An antibody Fv against CutA

The antibody covered a mostly helical surface of the divalent-cation tolerance protein CutA, formed by two helices and a short stretch of loop. The patch was rich in lysine and arginine, with a few acidic and aliphatic side chains among them.

Target sequence: MKNIIIFITTGSKKEAEVIARDLVGKRLAACVSILPSVESVYTWKGRIQASKECLLIAKTEDRLFLKVEKAVKRLHSYECPEIVAFQLSKGSADYMRWIKESTGD

Starting design: VH: QVQLVQSGAELKKPGSSVKVSCKASGYIDETDFWNWVKQAPGQGLEWIGRILVALGNIHYNQDFKDKATLTVDKSTNTAYMELSSLRSEDTAVYYCARDDDDDFNDWGQGTLVTVSS VL: DIQMTQSPSTLSASVGDRVTITCKASENIDDDVSWYQQKPGKAPKLLIYGASSLKTGVPSRFSGSGSGTDFTLTISSLQPDDFATYYCGQDWQNPHTFGQGTKVEVK

Co-folded model of the target and the binder:
Amino acid sequence: MKNIIIFITTGSKKEAEVIARDLVGKRLAACVSILPSVESVYTWKGRIQASKECLLIAKTEDRLFLKVEKAVKRLHSYECPEIVAFQLSKGSADYMRWIKESTGD
Amino acid sequence: QVQLVQSGAELKKPGSSVKVSCKASGYIDETDFWNWVKQAPGQGLEWIGRILVALGNIHYNQDFKDKATLTVDKSTNTAYMELSSLRSEDTAVYYCARDDDDDFNDWGQGTLVTVSS
Amino acid sequence: DIQMTQSPSTLSASVGDRVTITCKASENIDDDVSWYQQKPGKAPKLLIYGASSLKTGVPSRFSGSGSGTDFTLTISSLQPDDFATYYCGQDWQNPHTFGQGTKVEVK
Repeated sequence: MKNIIIFITTGSKKEAEVIARDLVGKRLAACVSILPSVESVYTWKGRIQASKECLLIAKTEDRLFLKVEKAVKRLHSYECPEIVAFQLSKGSADYMRWIKESTGD
Repeated sequence: QVQLVQSGAELKKPGSSVKVSCKASGYIDETDFWNWVKQAPGQGLEWIGRILVALGNIHYNQDFKDKATLTVDKSTNTAYMELSSLRSEDTAVYYCARDDDDDFNDWGQGTLVTVSS
Repeated sequence: DIQMTQSPSTLSASVGDRVTITCKASENIDDDVSWYQQKPGKAPKLLIYGASSLKTGVPSRFSGSGSGTDFTLTISSLQPDDFATYYCGQDWQNPHTFGQGTKVEVK
């Protein structure tokens, strides 16, 4: 069983807060950290654009990814939001255990 | 349990618009959506779209994106659907429905919109 | 879009009969199916969510089953109050879609 972190980008801090509370309240994430100001740089219509966004970092179990994705997409304003996961290759034993105890049924 | 009360029946001419209201009584959670559903005479149910109570985020059925406009007034706990450029095929009963996590738990009584020339 | 196909379209039954209505999704939707009852001139009423979970206040003669693409609503012993039209609806993805309905009428 692997623990993961999931990056989720939102257009506003209020949206990030609603999504974070929903994920923790449903036990789909043990913790969601909110970085309230990131600048996203991308190409749109052939030009480089920049947008101010919020980044959520959700700590959860790998097996919950699809449930997290569904819950986020339900609430999210974007049609195709950024929802990407990274495996935690290492972590302190107490913290990794806490993630498992705080997620799922 | 939330009670949803919709505005009354409307008789409209082609080319006009109509705004249907749906007032909620009781607690509305920040993750609840107001959904709108069309039922043409003798027909089944067709989902129009939904609006997130807390944030105003809207998800439309693409078939209705140029027909319907959804709004919410949080101070009065009232959702609105405006239908534009009315045509005879827009004649239907329109329902609002609250969902919490995609189950349409509470429904308004329906609003008949009749479009006749 | 996910198409939901109900069968039968109309069902004639008597009080006390066991009634079965099926709903087939055009793709795998896990258990994200709800069942609704609608009487003439009234709004739909939620009976079953998550394919098999009975909404509070719905009589226990109603039950739901299935996962993936094939779903069933069963009324174990039909009562006079159960003559109505029934719809399945999928909650898997937008746009939310409904079956065409099954009218349960007096034999």

All structures here were modeled, so every effect on binding is a prediction and not a measurement. H: and L: mark the antibody's heavy and light chains, residues without a prefix belong to CutA, and numbering is sequential along each chain.

At the start, H:D99 and H:D102 formed salt bridges with R74, while H:E30 paired with R21, H:D101 with K26 and L:D32 with K70. H:F33 and H:L52 lay against L75, and H:L55 covered K14, E15 and V18.

1. H:N57W scored far below the starting design. The asparagine, in CDR-H2, had hydrogen-bonded to the L75 backbone and rested against S77. The mutant could not be placed reliably on CutA, perhaps because an indole was too bulky to reproduce that close polar contact.

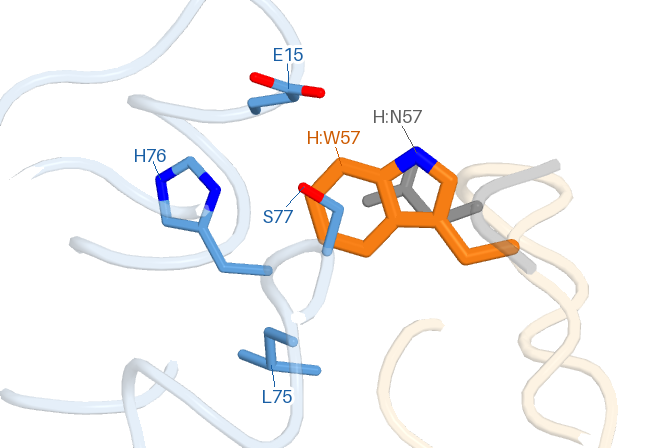
H:N57W beside E15, L75, H76 and S77, with the old side chain in gray, the new one in orange and target residues in blue. Each close-up shows one of several predicted models, with close polar atoms joined by dashes; a bond that most other predictions lack is treated as absent in the text.

2. With H:T31V/H:L55A/L:D32E, predicted affinity decreased sharply from the start. H:T31 in CDR-H1 had touched D22 and L75, H:L55 in CDR-H2 had covered the V18 patch, and L:D32 in CDR-L1 had paired with K70. No dependable complex emerged. Lost leucine packing was a plausible cause, but the three edits could not be separated.

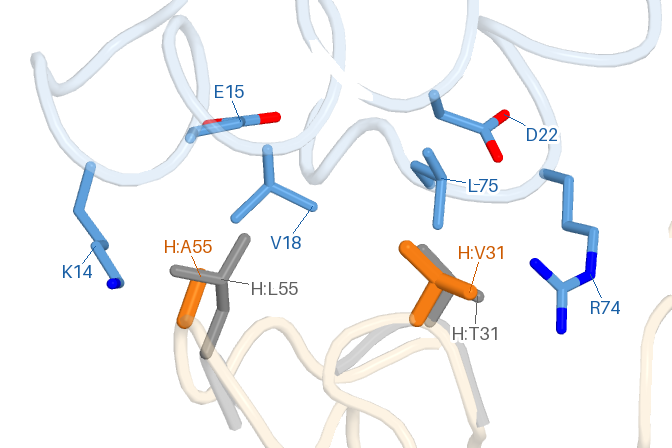
H:T31V/H:L55A with K14, E15, V18, D22, R74 and L75.

3. H:F33A scored above the start and became the best design so far. The CDR-H1 ring had lain against R74 and L75, whereas alanine only grazed R74, and H:H59 now packed against that arginine. Removing the ring may have let R74 settle better among its other partners.

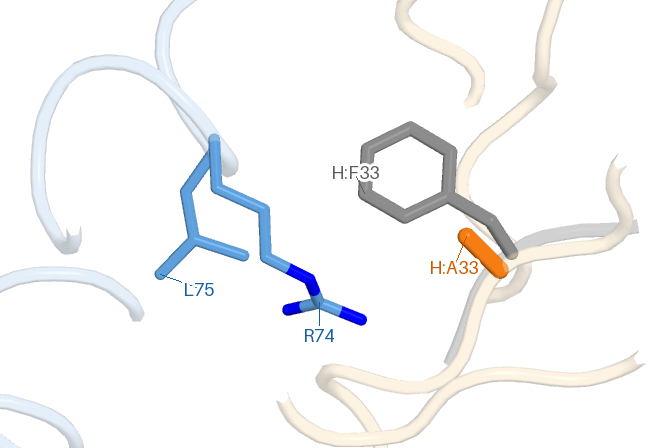
H:F33A next to R74 and L75.

4. H:D100S left predicted affinity about the same and was not kept. The CDR-H3 aspartate had hardly reached R74. Serine hydrogen-bonded to it through the main chain, which apparently brought little net benefit.

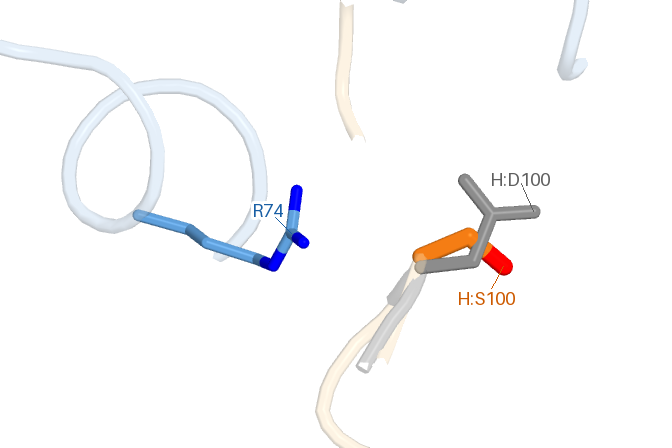
H:D100S next to R74.

5. The mutant H:L55H/H:D100W/H:D102F scored far below the best design so far. H:D100 had made little contact, but H:D102 had formed salt bridges with K70 and R74, and H:L55 had supplied aliphatic packing. Its binding mode was uncertain. Three new rings and two fewer acids probably suited this basic surface poorly.

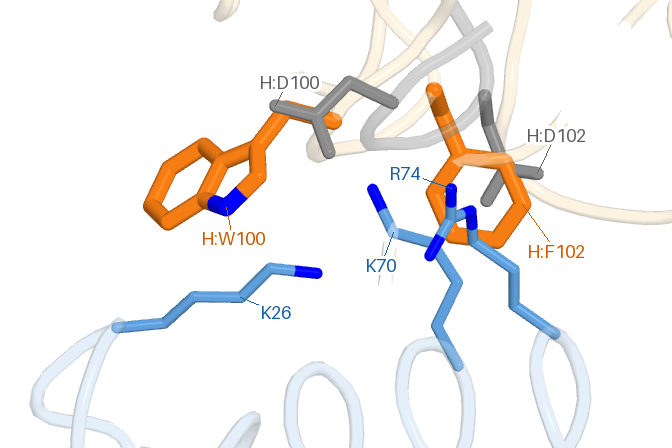
H:D100W/H:D102F with K26, K70 and R74.

6. Predicted affinity decreased greatly with H:E30W in CDR-H1. Tryptophan kept the V18 contact and lay against R21, but could not replace the glutamate's salt bridge to it. Nearby, L75 exchanged its contact with H:T31 for one with H:L55. The likeliest reading was that R21 needed a countercharge more than a hydrophobic cover.

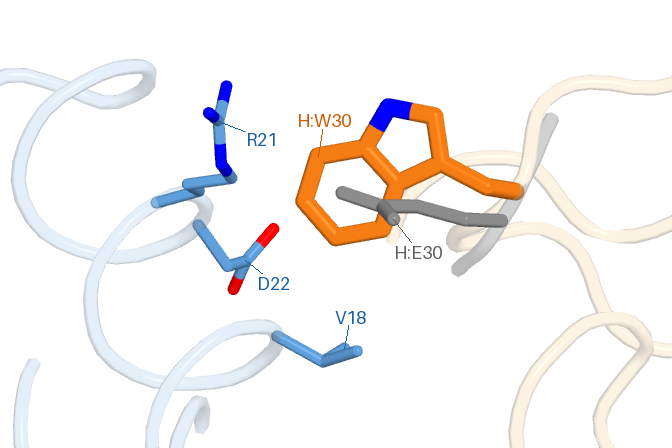
H:E30W with V18, R21 and D22.

7. L:W92R, in CDR-L3, increased predicted affinity and was carried forward with H:F33A. Tryptophan had simply rested on L66. Arginine kept that contact, hydrogen-bonded to the L66 backbone and formed a salt bridge with E69. K70 switched its pairing from H:D102 to L:D91, and a close approach of like charges between H:R50 and R74 disappeared. Better charge matching probably accounted for the gain.

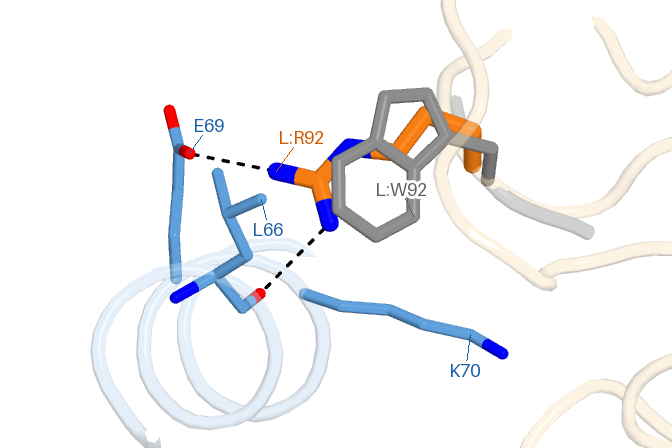
L:W92R with L66, E69 and K70.

8. H:A33E/H:D99E/H:D102Q scored far below that double mutant. All three positions had bordered R74, with both CDR-H3 aspartates forming salt bridges to it. The new complex was too uncertain to interpret, though three longer side chains could have crowded the arginine.

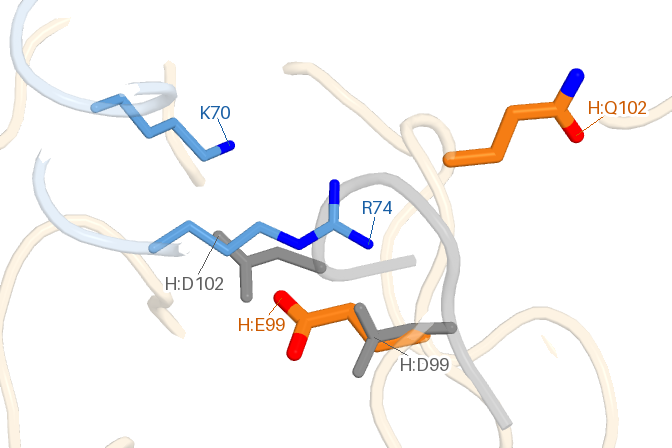
H:D99E/H:D102Q with K70 and R74.

9. H:T31Q decreased predicted affinity. Glutamine preserved the contact with D22 and the main-chain hydrogen bond to R74, but gave up L75, which H:L55 picked up. H:E30 also came away from V18, suggesting that the longer side chain disturbed the seating of CDR-H1.

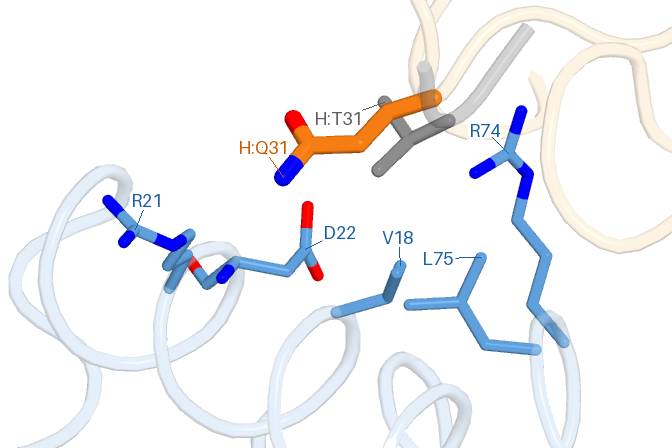
H:T31Q among V18, R21, D22, R74 and L75.

10. L:D30L scored about level with the best design so far and was set aside. Leucine at this CDR-L1 position still touched L66 but lost the salt bridge to K67. That ion pair seemed dispensable, or else was offset by nonpolar contact.

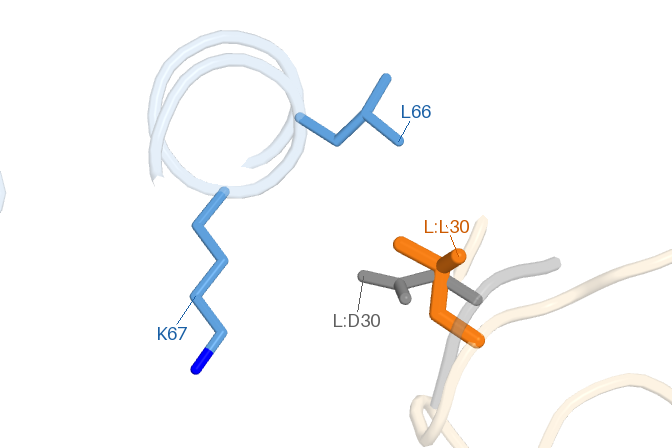
L:D30L beside L66 and K67.

11. Predicted affinity was essentially unchanged by H:D102E, so the aspartate stayed. Glutamate still lay along K70 and R74 but no longer formed the salt bridge to R74. This bridge evidently mattered little, possibly because H:D99 already supplied a countercharge.

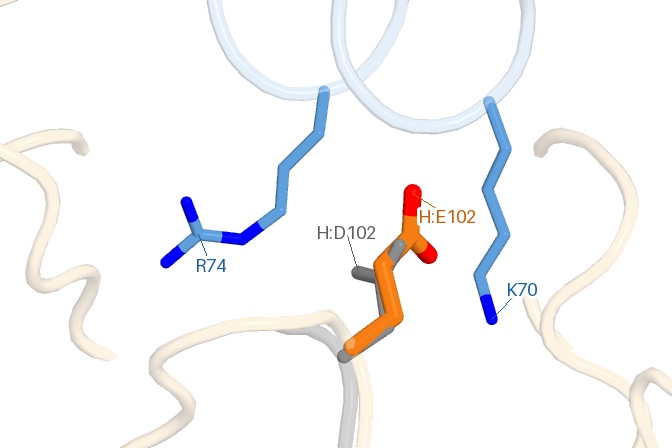
H:D102E beside K70 and R74.

12. H:T31S/H:D100N/H:D102G scored above the best design so far, and all three edits were kept. Serine traded threonine's packing against D22 and L75 for a hydrogen bond to D22, retaining the main-chain bond to R74. Where H:D100 had made only glancing contact, asparagine hydrogen-bonded to K26, and its backbone bonded to K26 and R74. Glycine gave up the packing and salt bridge at H:102, and H:D101 lost its pairing with K26. The new hydrogen bonds may have outweighed these losses, although no single edit could be credited.

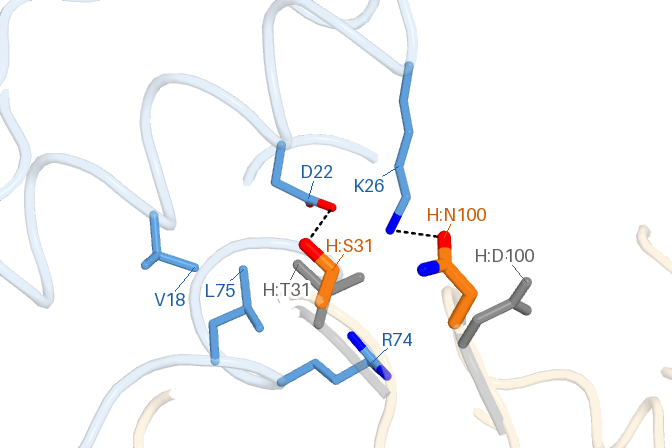
H:T31S/H:D100N with V18, D22, K26, R74 and L75.

13. H:D101Y made no appreciable difference to predicted affinity and was not retained. The CDR-H3 aspartate had by now only skimmed the target. Tyrosine lay against K26, L28, K70 and A71, hydrogen-bonded to the K67 backbone, and bonded to K70 through its own main chain. These contacts did not explain the flat result.

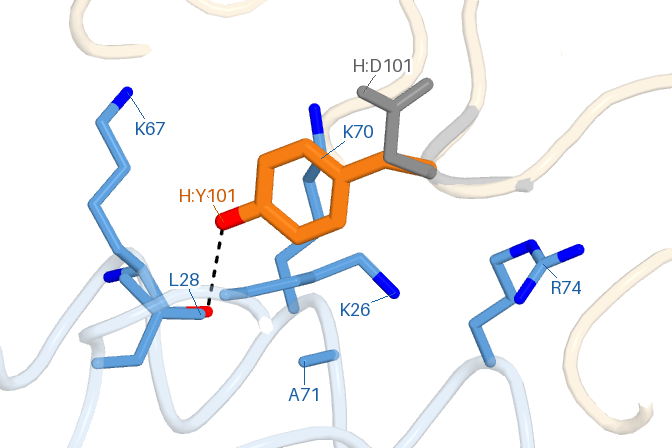
H:D101Y among K26, L28, K67, K70, A71 and R74.

14. For H:L55F/H:N57Q/H:D99Q, predicted affinity decreased steeply. The edits altered the leucine spanning V18 and L75, the asparagine bonded to the L75 backbone, and the acid paired with R74. No trustworthy arrangement was found, so added bulk and lost charge both remained possible causes.

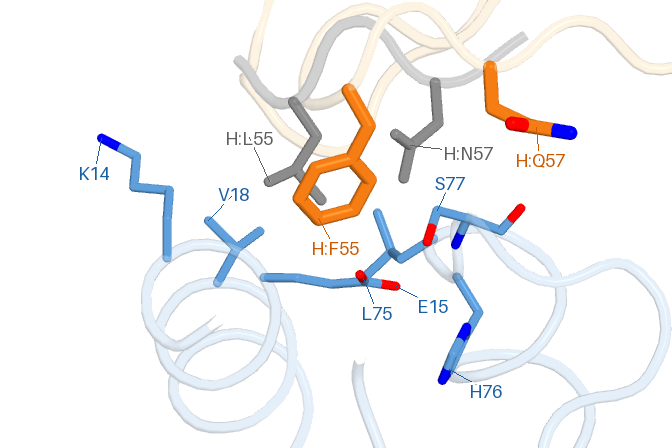
H:L55F/H:N57Q with K14, E15, V18, L75, H76 and S77.

15. H:D99N/H:N100S/L:D91R scored far below the best design so far. H:D99 had paired with R74, H:N100 had bonded to K26 and R74, and L:D91 in CDR-L3 had paired with K70. The mutant's position on CutA was unresolved, but removing two acids and adding an arginine would be expected to work against so positive a surface.

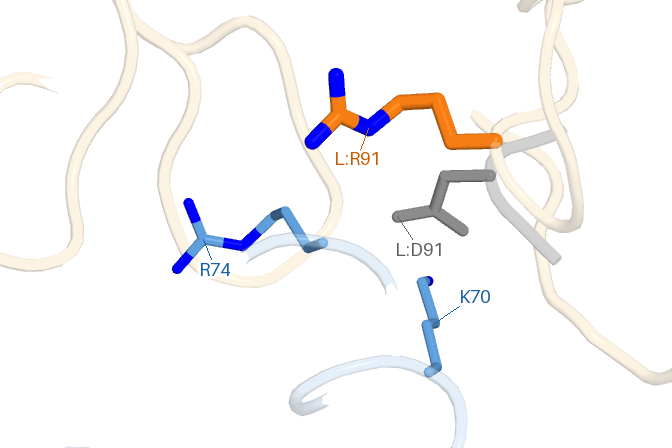
L:D91R near K70 and R74.

16. H:H59E/H:N100L/L:D32E brought a large decrease in predicted affinity. In CDR-H2, glutamate lost the histidine's contact with R74 and its hydrogen bond to the H76 backbone. Leucine lost the bonds to K26 and R74, and L:E32 touched K70 without the former salt bridges to K67 and K70. L:D30 also released K67, L:R92 left L66, and H:D29 approached the like-charged D22. H:S31 gained some packing, but the widespread loss of polar contacts probably dominated.

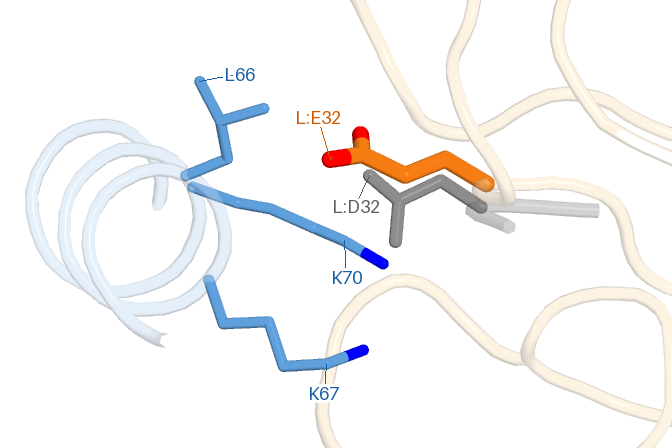
L:D32E with L66, K67 and K70.

17. The mutant H:S31D/H:L55I/H:G102S scored far below the best design so far. Aspartate replaced serine's hydrogen bond to D22 with a like charge, and H:N100 lost its side-chain bond to K26. Isoleucine touched the same residues as leucine, while H:S102 scarcely reached the target. Repulsion from D22 was the most obvious suspect, though that edit was not tested alone.

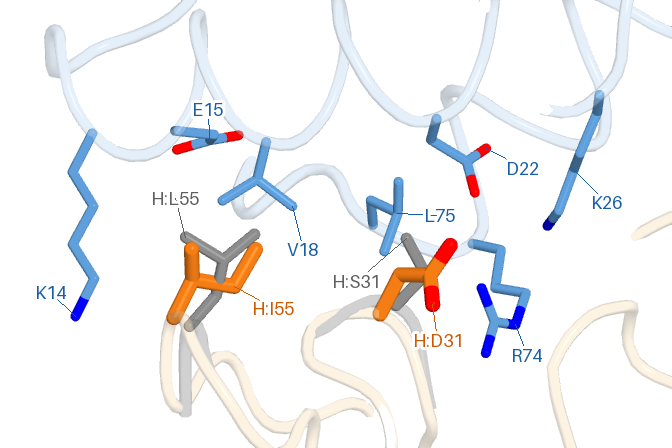
H:S31D/H:L55I with K14, E15, V18, D22, K26, R74 and L75.

The best design overall was mutant 12, which carried H:T31S/H:F33A/H:D100N/H:D102G/L:W92R. It scored far above the start, and its interface was modeled with confidence.

Final design: VH: QVQLVQSGAELKKPGSSVKVSCKASGYIDESDAWNWVKQAPGQGLEWIGRILVALGNIHYNQDFKDKATLTVDKSTNTAYMELSSLRSEDTAVYYCARDNDGDFNDWGQGTLVTVSS VL: DIQMTQSPSTLSASVGDRVTITCKASENIDDDVSWYQQKPGKAPKLLIYGASSLKTGVPSRFSGSGSGTDFTLTISSLQPDDFATYYCGQDRQNPHTFGQGTKVEVK

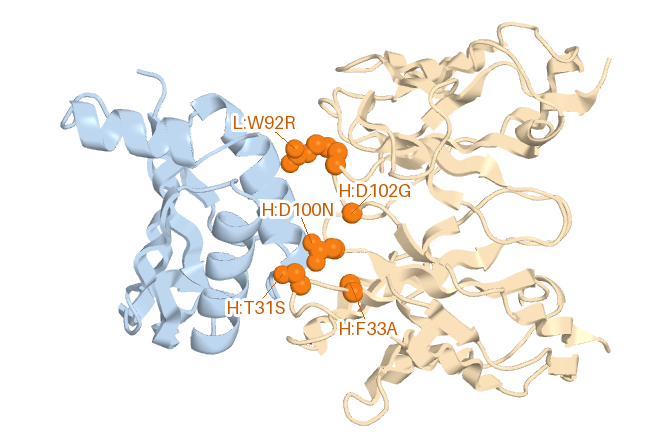
The whole final complex, with CutA in pale blue, the antibody in pale orange and side chains that differ from the start as orange spheres.

Taken together, the predictions favored a binder that surrounded R74 and met the neighboring basic residues with well-placed acids: H:D99 for R74, H:E30 for R21, and L:D32 and L:D91 for the K67 and K70 patch. Of these, only H:E30 was tested alone. Opposite L66 and E69, they preferred arginine to tryptophan at L:92. They also favored a small residue at H:33 and, as a group, serine at H:31, asparagine at H:100 and glycine at H:102. In CDR-H2, the preferred design kept leucines over V18 and L75, with H:N57 and H:H59 hydrogen-bonding to the target's backbone.

Individual acids at L:30, H:101 and H:102 appeared replaceable. The predictions argued against tryptophan at H:30 or H:57 and glutamine at H:31. Less directly, they also argued against an acid facing D22, a base facing K70, and changing several of the side chains that held the interface at once.